Q: What surface of the target does this binder cover?

A: The target is EthD, an ethyl tert-butyl ether degradation protein from Pseudomonadaceae. The site spans a helix, a neighbouring strand and the loop between them. No experiments stand behind these structures or binding outcomes; all are predictions.

Q: The target sequence is: MYCVTVIYPRAEDGHFDFDYYRNQHIPHILKLLGDNVQRVELRRGLQAVDGTPAPFHCLLNTHILSAEQFQSVMAANADWVANDIPRYTNLQPIIQIDEIL

The 92-residue minibinder starts as: GATIVPDPNKVRVVEVSDAELVKADAILDSPARGGRQPAKAFVWVDKNDEVLNLQVMDAKTGEDVPVDSLTPQAQEDLKDFGRRIKRAYLAQ

The two are predicted to dock like this:
């Protein structure tokens, strides 16, 4: 079992449209990934533990069975993803694939 | 307009935080697409039973079927289907 972690780090003048992301972008990604997807968790960053502004504006965790299928699907749809990101944010995501222990 | 009939025996639910994405195999009946064909339906239902998103896909090609090509009644029936599947899923 793997998790794809997507993080949108805070940036000056950053904005993030959670309604579009939750209601339009994520559903499209889940449609593309099909049965590979087992569970999804979307989180809004509130603050750092020390009370300063949250270093991560948005976090998305997607539990998947196959890292290979994920990479193949995302490569095949890279243009759509790149064109859709500016519809909900001016932030640049950091994406990694995790093994769930 | 087109109509769609999801199969309640070929469904899968994916939890997305406090919402559920209901996926179902379906039969789409679309005159513009040559009649009856296999499709997949996606109904995204939040904790308040509000449908956040409704999507339909051609099962053979994977291409989107515009939801506004469904009759208004077919759209509402599909949303109600998603709500019922979500409620059954949460009740288990």
């Amino acid at each position: 079992m793997y998790c794809v972690t997507v993080i949108y780090p805070r940036a000056e003048d950053g904005h993030f449209d959670f309604d579009y992301y939750r209601n339009q972008h994520i559903p499209h990604i889940l449609k593309l990934l099909g049965d590979n997807v087992q569970r999804v968790e979307l989180r809004r960053g509130l603050q750092a533990v020390d009370g300063t502004p949250a270093p991560f504006h948005c976090l998305l965790n997607t539990h998947i069975l196959s890292a290979e299928q994920f990479q193949s699907v995302m490569a095949a749809n890279a243009d759509w993803v790149a064109n859709d990101i500016p519809r909900y944010t001016n932030l640049q995501p950091i994406i990694q694939i995790d093994e769930i222990l | 307009g087109a109509t769609i009939v999801p199969d309640p025996n070929k469904v899968r639910v994916v939890e997305v935080s406090d919402a559920e994405l209901v996926k179902a195999d379906a039969i789409l009946d679309s005159p513009a697409r040559g009649g009856r064909q296999p499709a997949k339906a996606f109904v995204w239902v939040d904790k308040n039973d509000e449908v956040l998103n409704l999507q339909v896909m051609d099962a053979k090609t994977g291409e989107d079927v515009p939801v506004d090509s469904l009759t208004p009644q077919a759209q509402e029936d599909l949303k109600d289907f998603g709500r019922r599947i979500k409620r059954a899923y949460l009740a288990q």

Each step mutates the reference, meaning the best design so far. Is complex formation favoured or disfavoured by S17K?

A: Disfavoured, in the prediction. Binder position 17 lies in a loop, but neither design docks reliably, so contacts cannot explain the result.

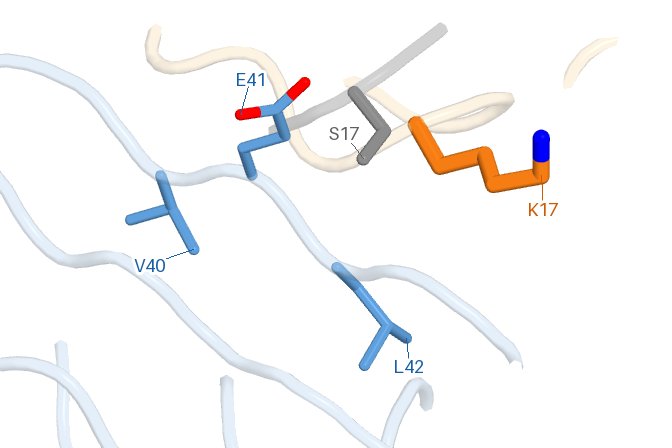
S17K near target V40, E41 and L42, with the old side chain gray, the new one orange and target residues blue. In every panel, a dashed line is a polar contact in that particular model; the description keeps to bonds found in a majority of the models.

Q: Say whether S17K/K23R raises binding.

A: It doesn't; predicted binding falls. The added mutation keeps a positive charge on the binder's third strand, and the placement remains uncertain.

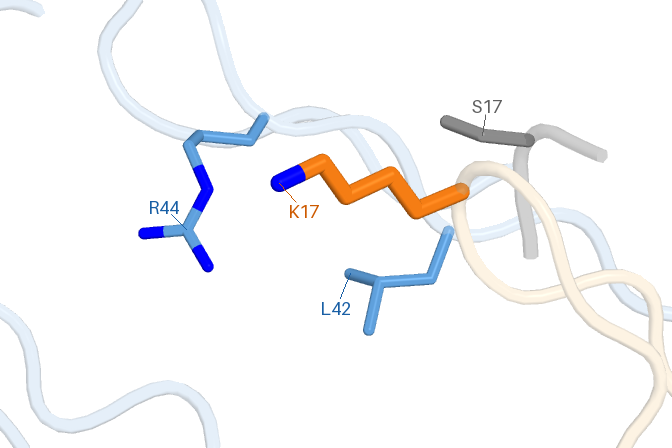
S17K with target L42 and R44, the old binder laid onto the new pose.

Q: Is binding diminished in the Q55Y/D64Q variant?

A: Yes, modelled binding is diminished. The binder gains a ring on its fifth strand and loses a negative charge in a loop, with no dependable pose to show which matters.

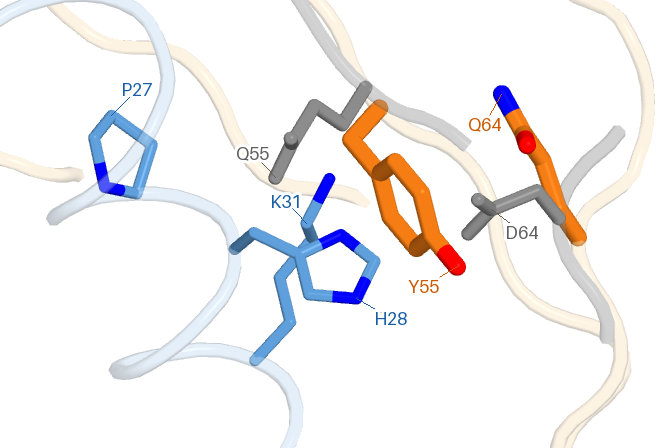
Q55Y/D64Q with target P27, H28 and K31.

Q: True or false: D64Q alone changes binding very little.

A: False; predicted binding deteriorates. Replacing this acid with a longer, neutral amide is unfavourable by itself, though the docking is still unresolved.

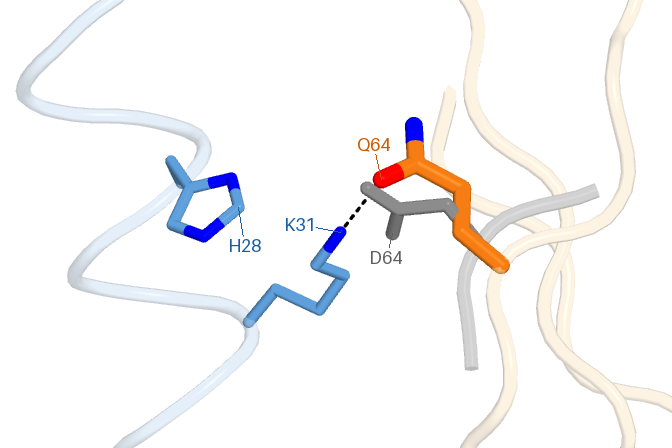
D64Q with target H28 and K31.

Q: Does S17T favour or disfavour the complex?

A: It is predicted to disfavour it. Threonine keeps serine's hydroxyl and adds a methyl, but there are no trustworthy contacts to interpret. The starting design remains the reference.

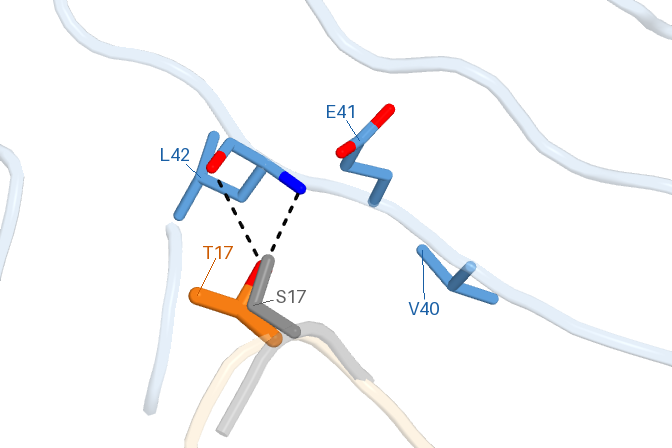
S17T with target V40, E41 and L42.

Q: Say whether L21F raises binding.

A: It does, by a large predicted margin. The binder now takes a well-defined position, with F21 on its third strand resting against target P27 and L30. The larger, flat ring probably covers this nonpolar patch of helix better than leucine can. L21F becomes the reference.

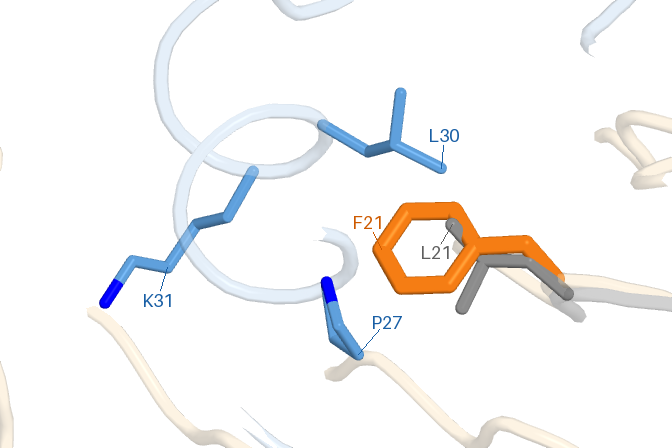
L21F with target P27, L30 and K31.

Q: Is binding diminished by E20Y/L52K?

A: No; computed binding is enhanced, and both mutations carry forward. Binder position 20, on the third strand, has no consistent target contact before or after. On the fifth strand, K52 lies against target N23 as leucine does. Elsewhere, binder F21 reaches target K31, and binder W44 gains a hydrogen bond to N23. Lysine may suit that polar neighbour better, but neither mutation can be credited alone.

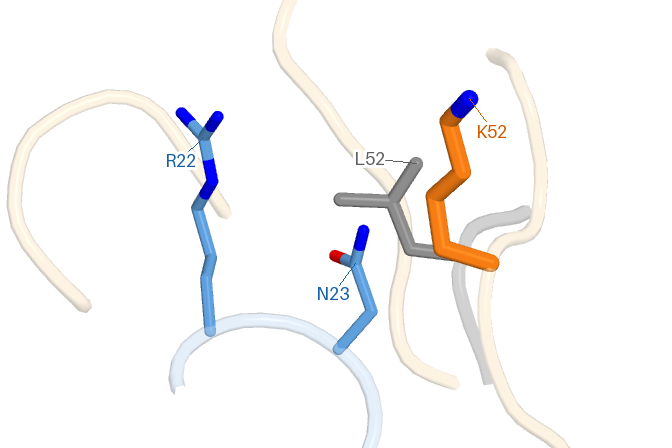
L52K with target R22 and N23.

Q: True or false: compared with the reference, M57F changes binding very little.

A: False; predicted binding deteriorates sharply. Either side chain on the binder's fifth strand touches target K31. With phenylalanine, however, binder F21 and Q55 lose their packing on K31, and Q55 its hydrogen bond to it. Q55 instead leans on target P27, while the backbone of binder G62 bonds to K31. The rigid ring seems to upset an arrangement that flexible methionine accommodates.

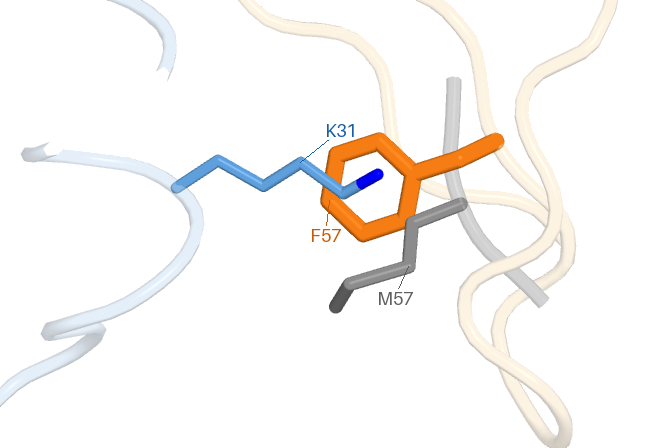
M57F with target K31.

Q: Is complex formation favoured or disfavoured by N53Y?

A: Strongly disfavoured, in the model. Binder N53, on the fifth strand, hydrogen-bonds to the backbone of target N23 and touches P27. Tyrosine instead lies against target Q24, P27 and H28 and bonds to H28. Binder K52 gains a backbone hydrogen bond to Q24, but binder Q55 loses its bonds to P27 and K31. The new contacts apparently cannot replace the original polar ones.

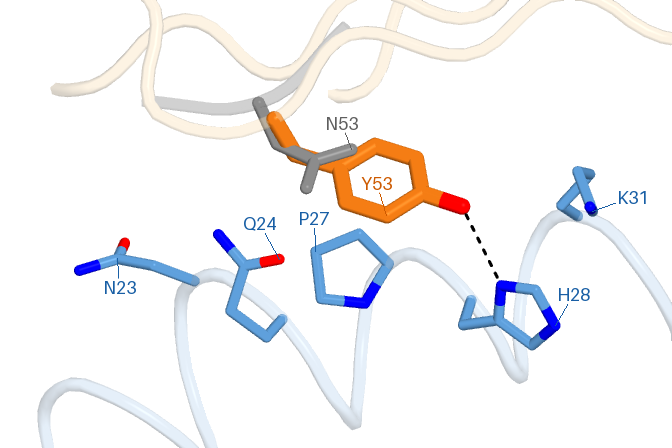
N53Y with target N23, Q24, P27, H28 and K31.

Q: Say whether E15G/D64N raises binding.

A: It doesn't; it lowers predicted binding. Position 15, on the binder's second strand, keeps its backbone hydrogen bond with target V40. Binder D64's salt bridge to target K31 becomes a hydrogen bond, and binder R12 gains contact with target D35. The lost charge could be responsible, as could a strand loosened by glycine.

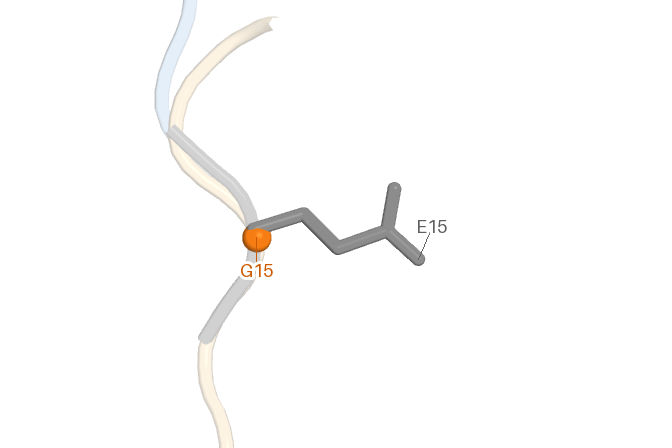
E15G, with no target residue near enough to draw.

Q: Is binding diminished in the Q55Y variant?

A: Yes, greatly, according to the prediction. Binder Q55 hydrogen-bonds to target K31 and the backbone of P27, and also rests on K31. Tyrosine lies across P27, H28 and K31, bonding to the H28 backbone instead. Binder W44 loses contact with target I26, and binder N53 with P27, although binder D18 gains a salt bridge to target R22. Glutamine's amide, both donor and acceptor, probably fits here in a way the bulky ring cannot.

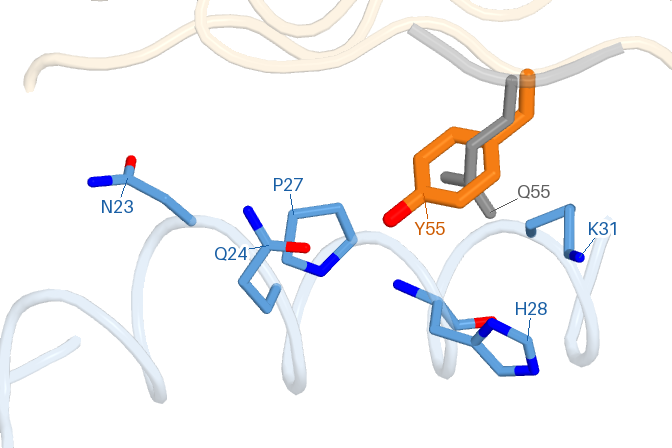
Q55Y with target N23, Q24, P27, H28 and K31.

Q: True or false: K52R changes binding very little.

A: True, as modelled. Both long, positive side chains sit against target N23, which suggests either serves. The reference keeps K52.

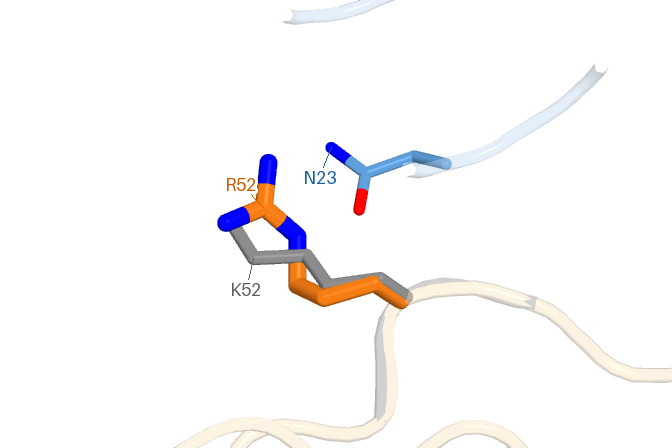
K52R with target N23.

Q: Is the complex favoured or disfavoured by W44L?

A: Favoured, in the prediction. W44, on the binder's fourth strand, contacts target R22, I26 and P27 and hydrogen-bonds to N23. Leucine only grazes R22, N23 and P27, and binder F21 loses contact with target K31. These losses do not explain the gain; perhaps tryptophan is awkward to accommodate. W44L joins the reference.

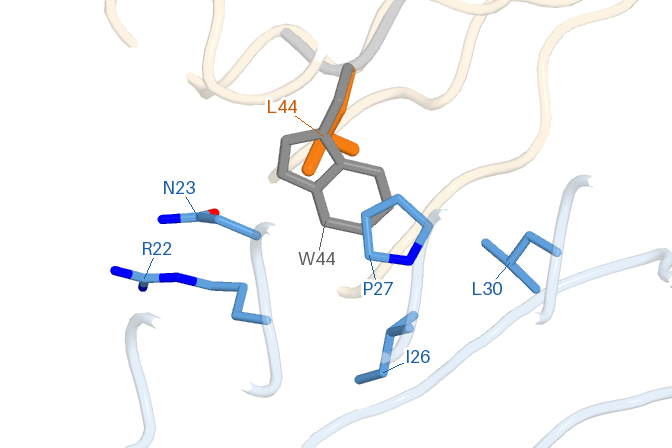
W44L with target R22, N23, I26, P27 and L30.

Q: Say whether L44Y raises binding.

A: It doesn't; predicted binding is about level. Tyrosine bonds to the backbone of target R22 and lies against N23 and P27, while binder F21 regains target K31. Extra contact here seems to buy little, and L44 stays.

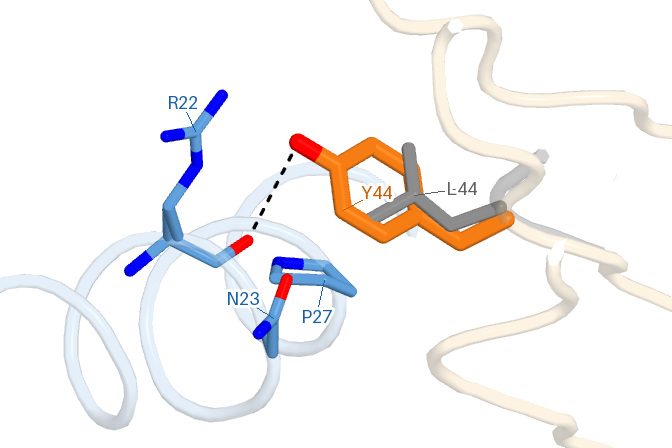
L44Y with target R22, N23 and P27.

Q: Is binding diminished by R12A?

A: No, computed binding is essentially undiminished. R12, on the binder's second strand, touches target D35 and forms a salt bridge with it; alanine makes no lasting contact. That pairing appears dispensable, though the reference retains R12.

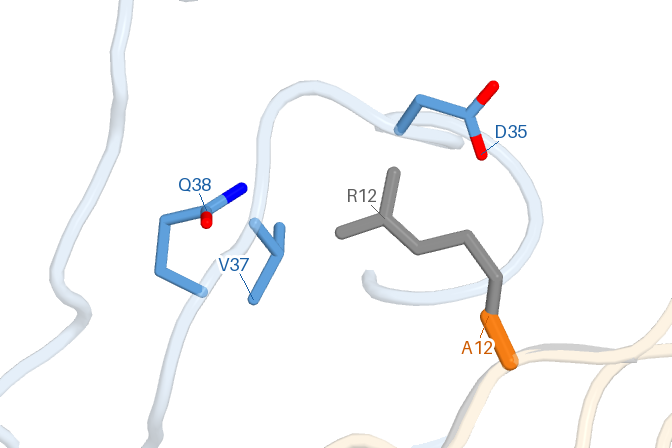
R12A with target D35, V37 and Q38.

Q: True or false: R84E changes binding very little.

A: True, in the prediction. Neither residue on the binder's helix steadily touches the target, which probably explains why reversing the charge is tolerated. The reference is unchanged.

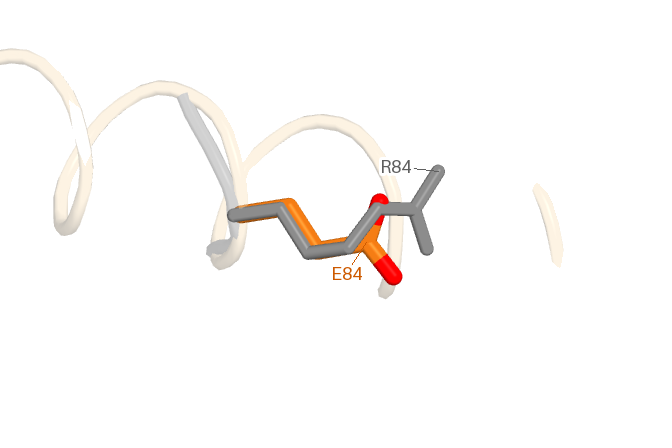
R84E, with no target residue near enough to draw.

Q: Is complex formation favoured or disfavoured by V14W?

A: Disfavoured, as computed. V14, on the binder's second strand, rests on target R39. Tryptophan instead contacts target V37 and Q38, bonding to the V37 backbone. Binder V16, A19 and L44 gain contact with target R22, but binder E15 and S17 lose their backbone bonds with target V40, and S17 its bond to the L42 backbone. The large ring probably disturbs the pairing with the target's strand.

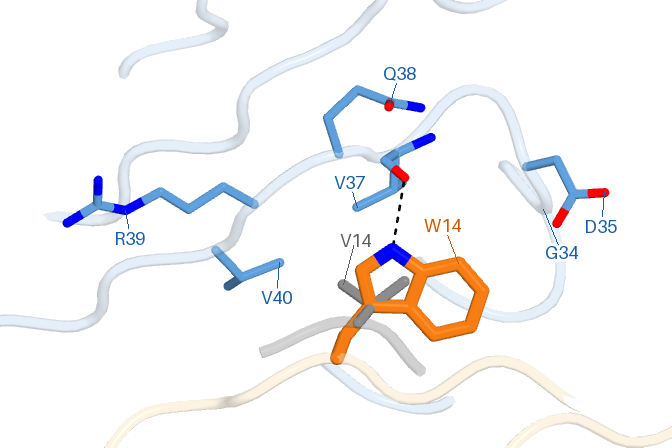
V14W with target G34, D35, V37, Q38, R39 and V40.

Q: Which design comes out best overall?

A: The one carrying E20Y/L21F/W44L/L52K. It has a confidently modelled interface and is predicted to bind far better than the start.

Its sequence is: GATIVPDPNKVRVVEVSDAYFVKADAILDSPARGGRQPAKAFVLVDKNDEVKNLQVMDAKTGEDVPVDSLTPQAQEDLKDFGRRIKRAYLAQ

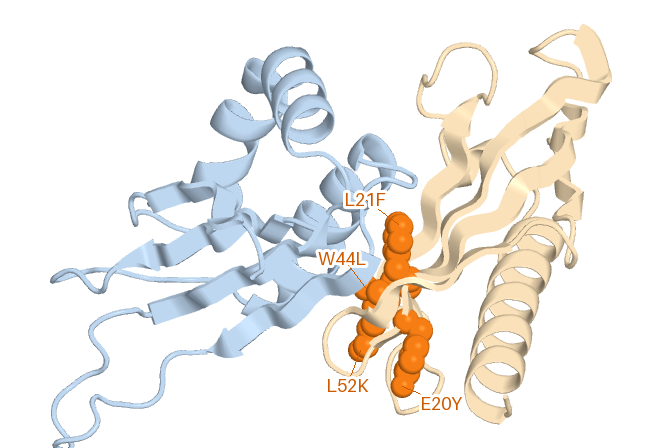
The final complex, with the target pale blue, the binder pale orange and side chains that differ from the start as orange spheres.

Q: What does this target want from a binder?

A: The predictions favour phenylalanine at binder position 21, against target P27 and L30. Along the same helix they favour amides at binder positions 53 and 55, hydrogen-bonded to the target backbone. Target K31 is surrounded by binder F42, Q55, flexible M57 and acidic D64, a combination suited to its nonpolar stem and charged tip.

Along the target's strand, they favour backbone bonds from binder E15 and S17 to target V40, with compact binder V14 and V16 against target R39 and V40. At the loop, binder K23 bonds to the backbone of target G34 and pairs with D35, though its contribution is not isolated.

Binder position 44 accepts leucine or tyrosine, with tryptophan less favoured, and position 52 accepts lysine or arginine. The arginines at 12 and 84 appear optional. Above all, the predictions argue against the bulky rings tried at binder positions 14, 53, 55 and 57, each of which makes new contacts at the expense of existing hydrogen bonds.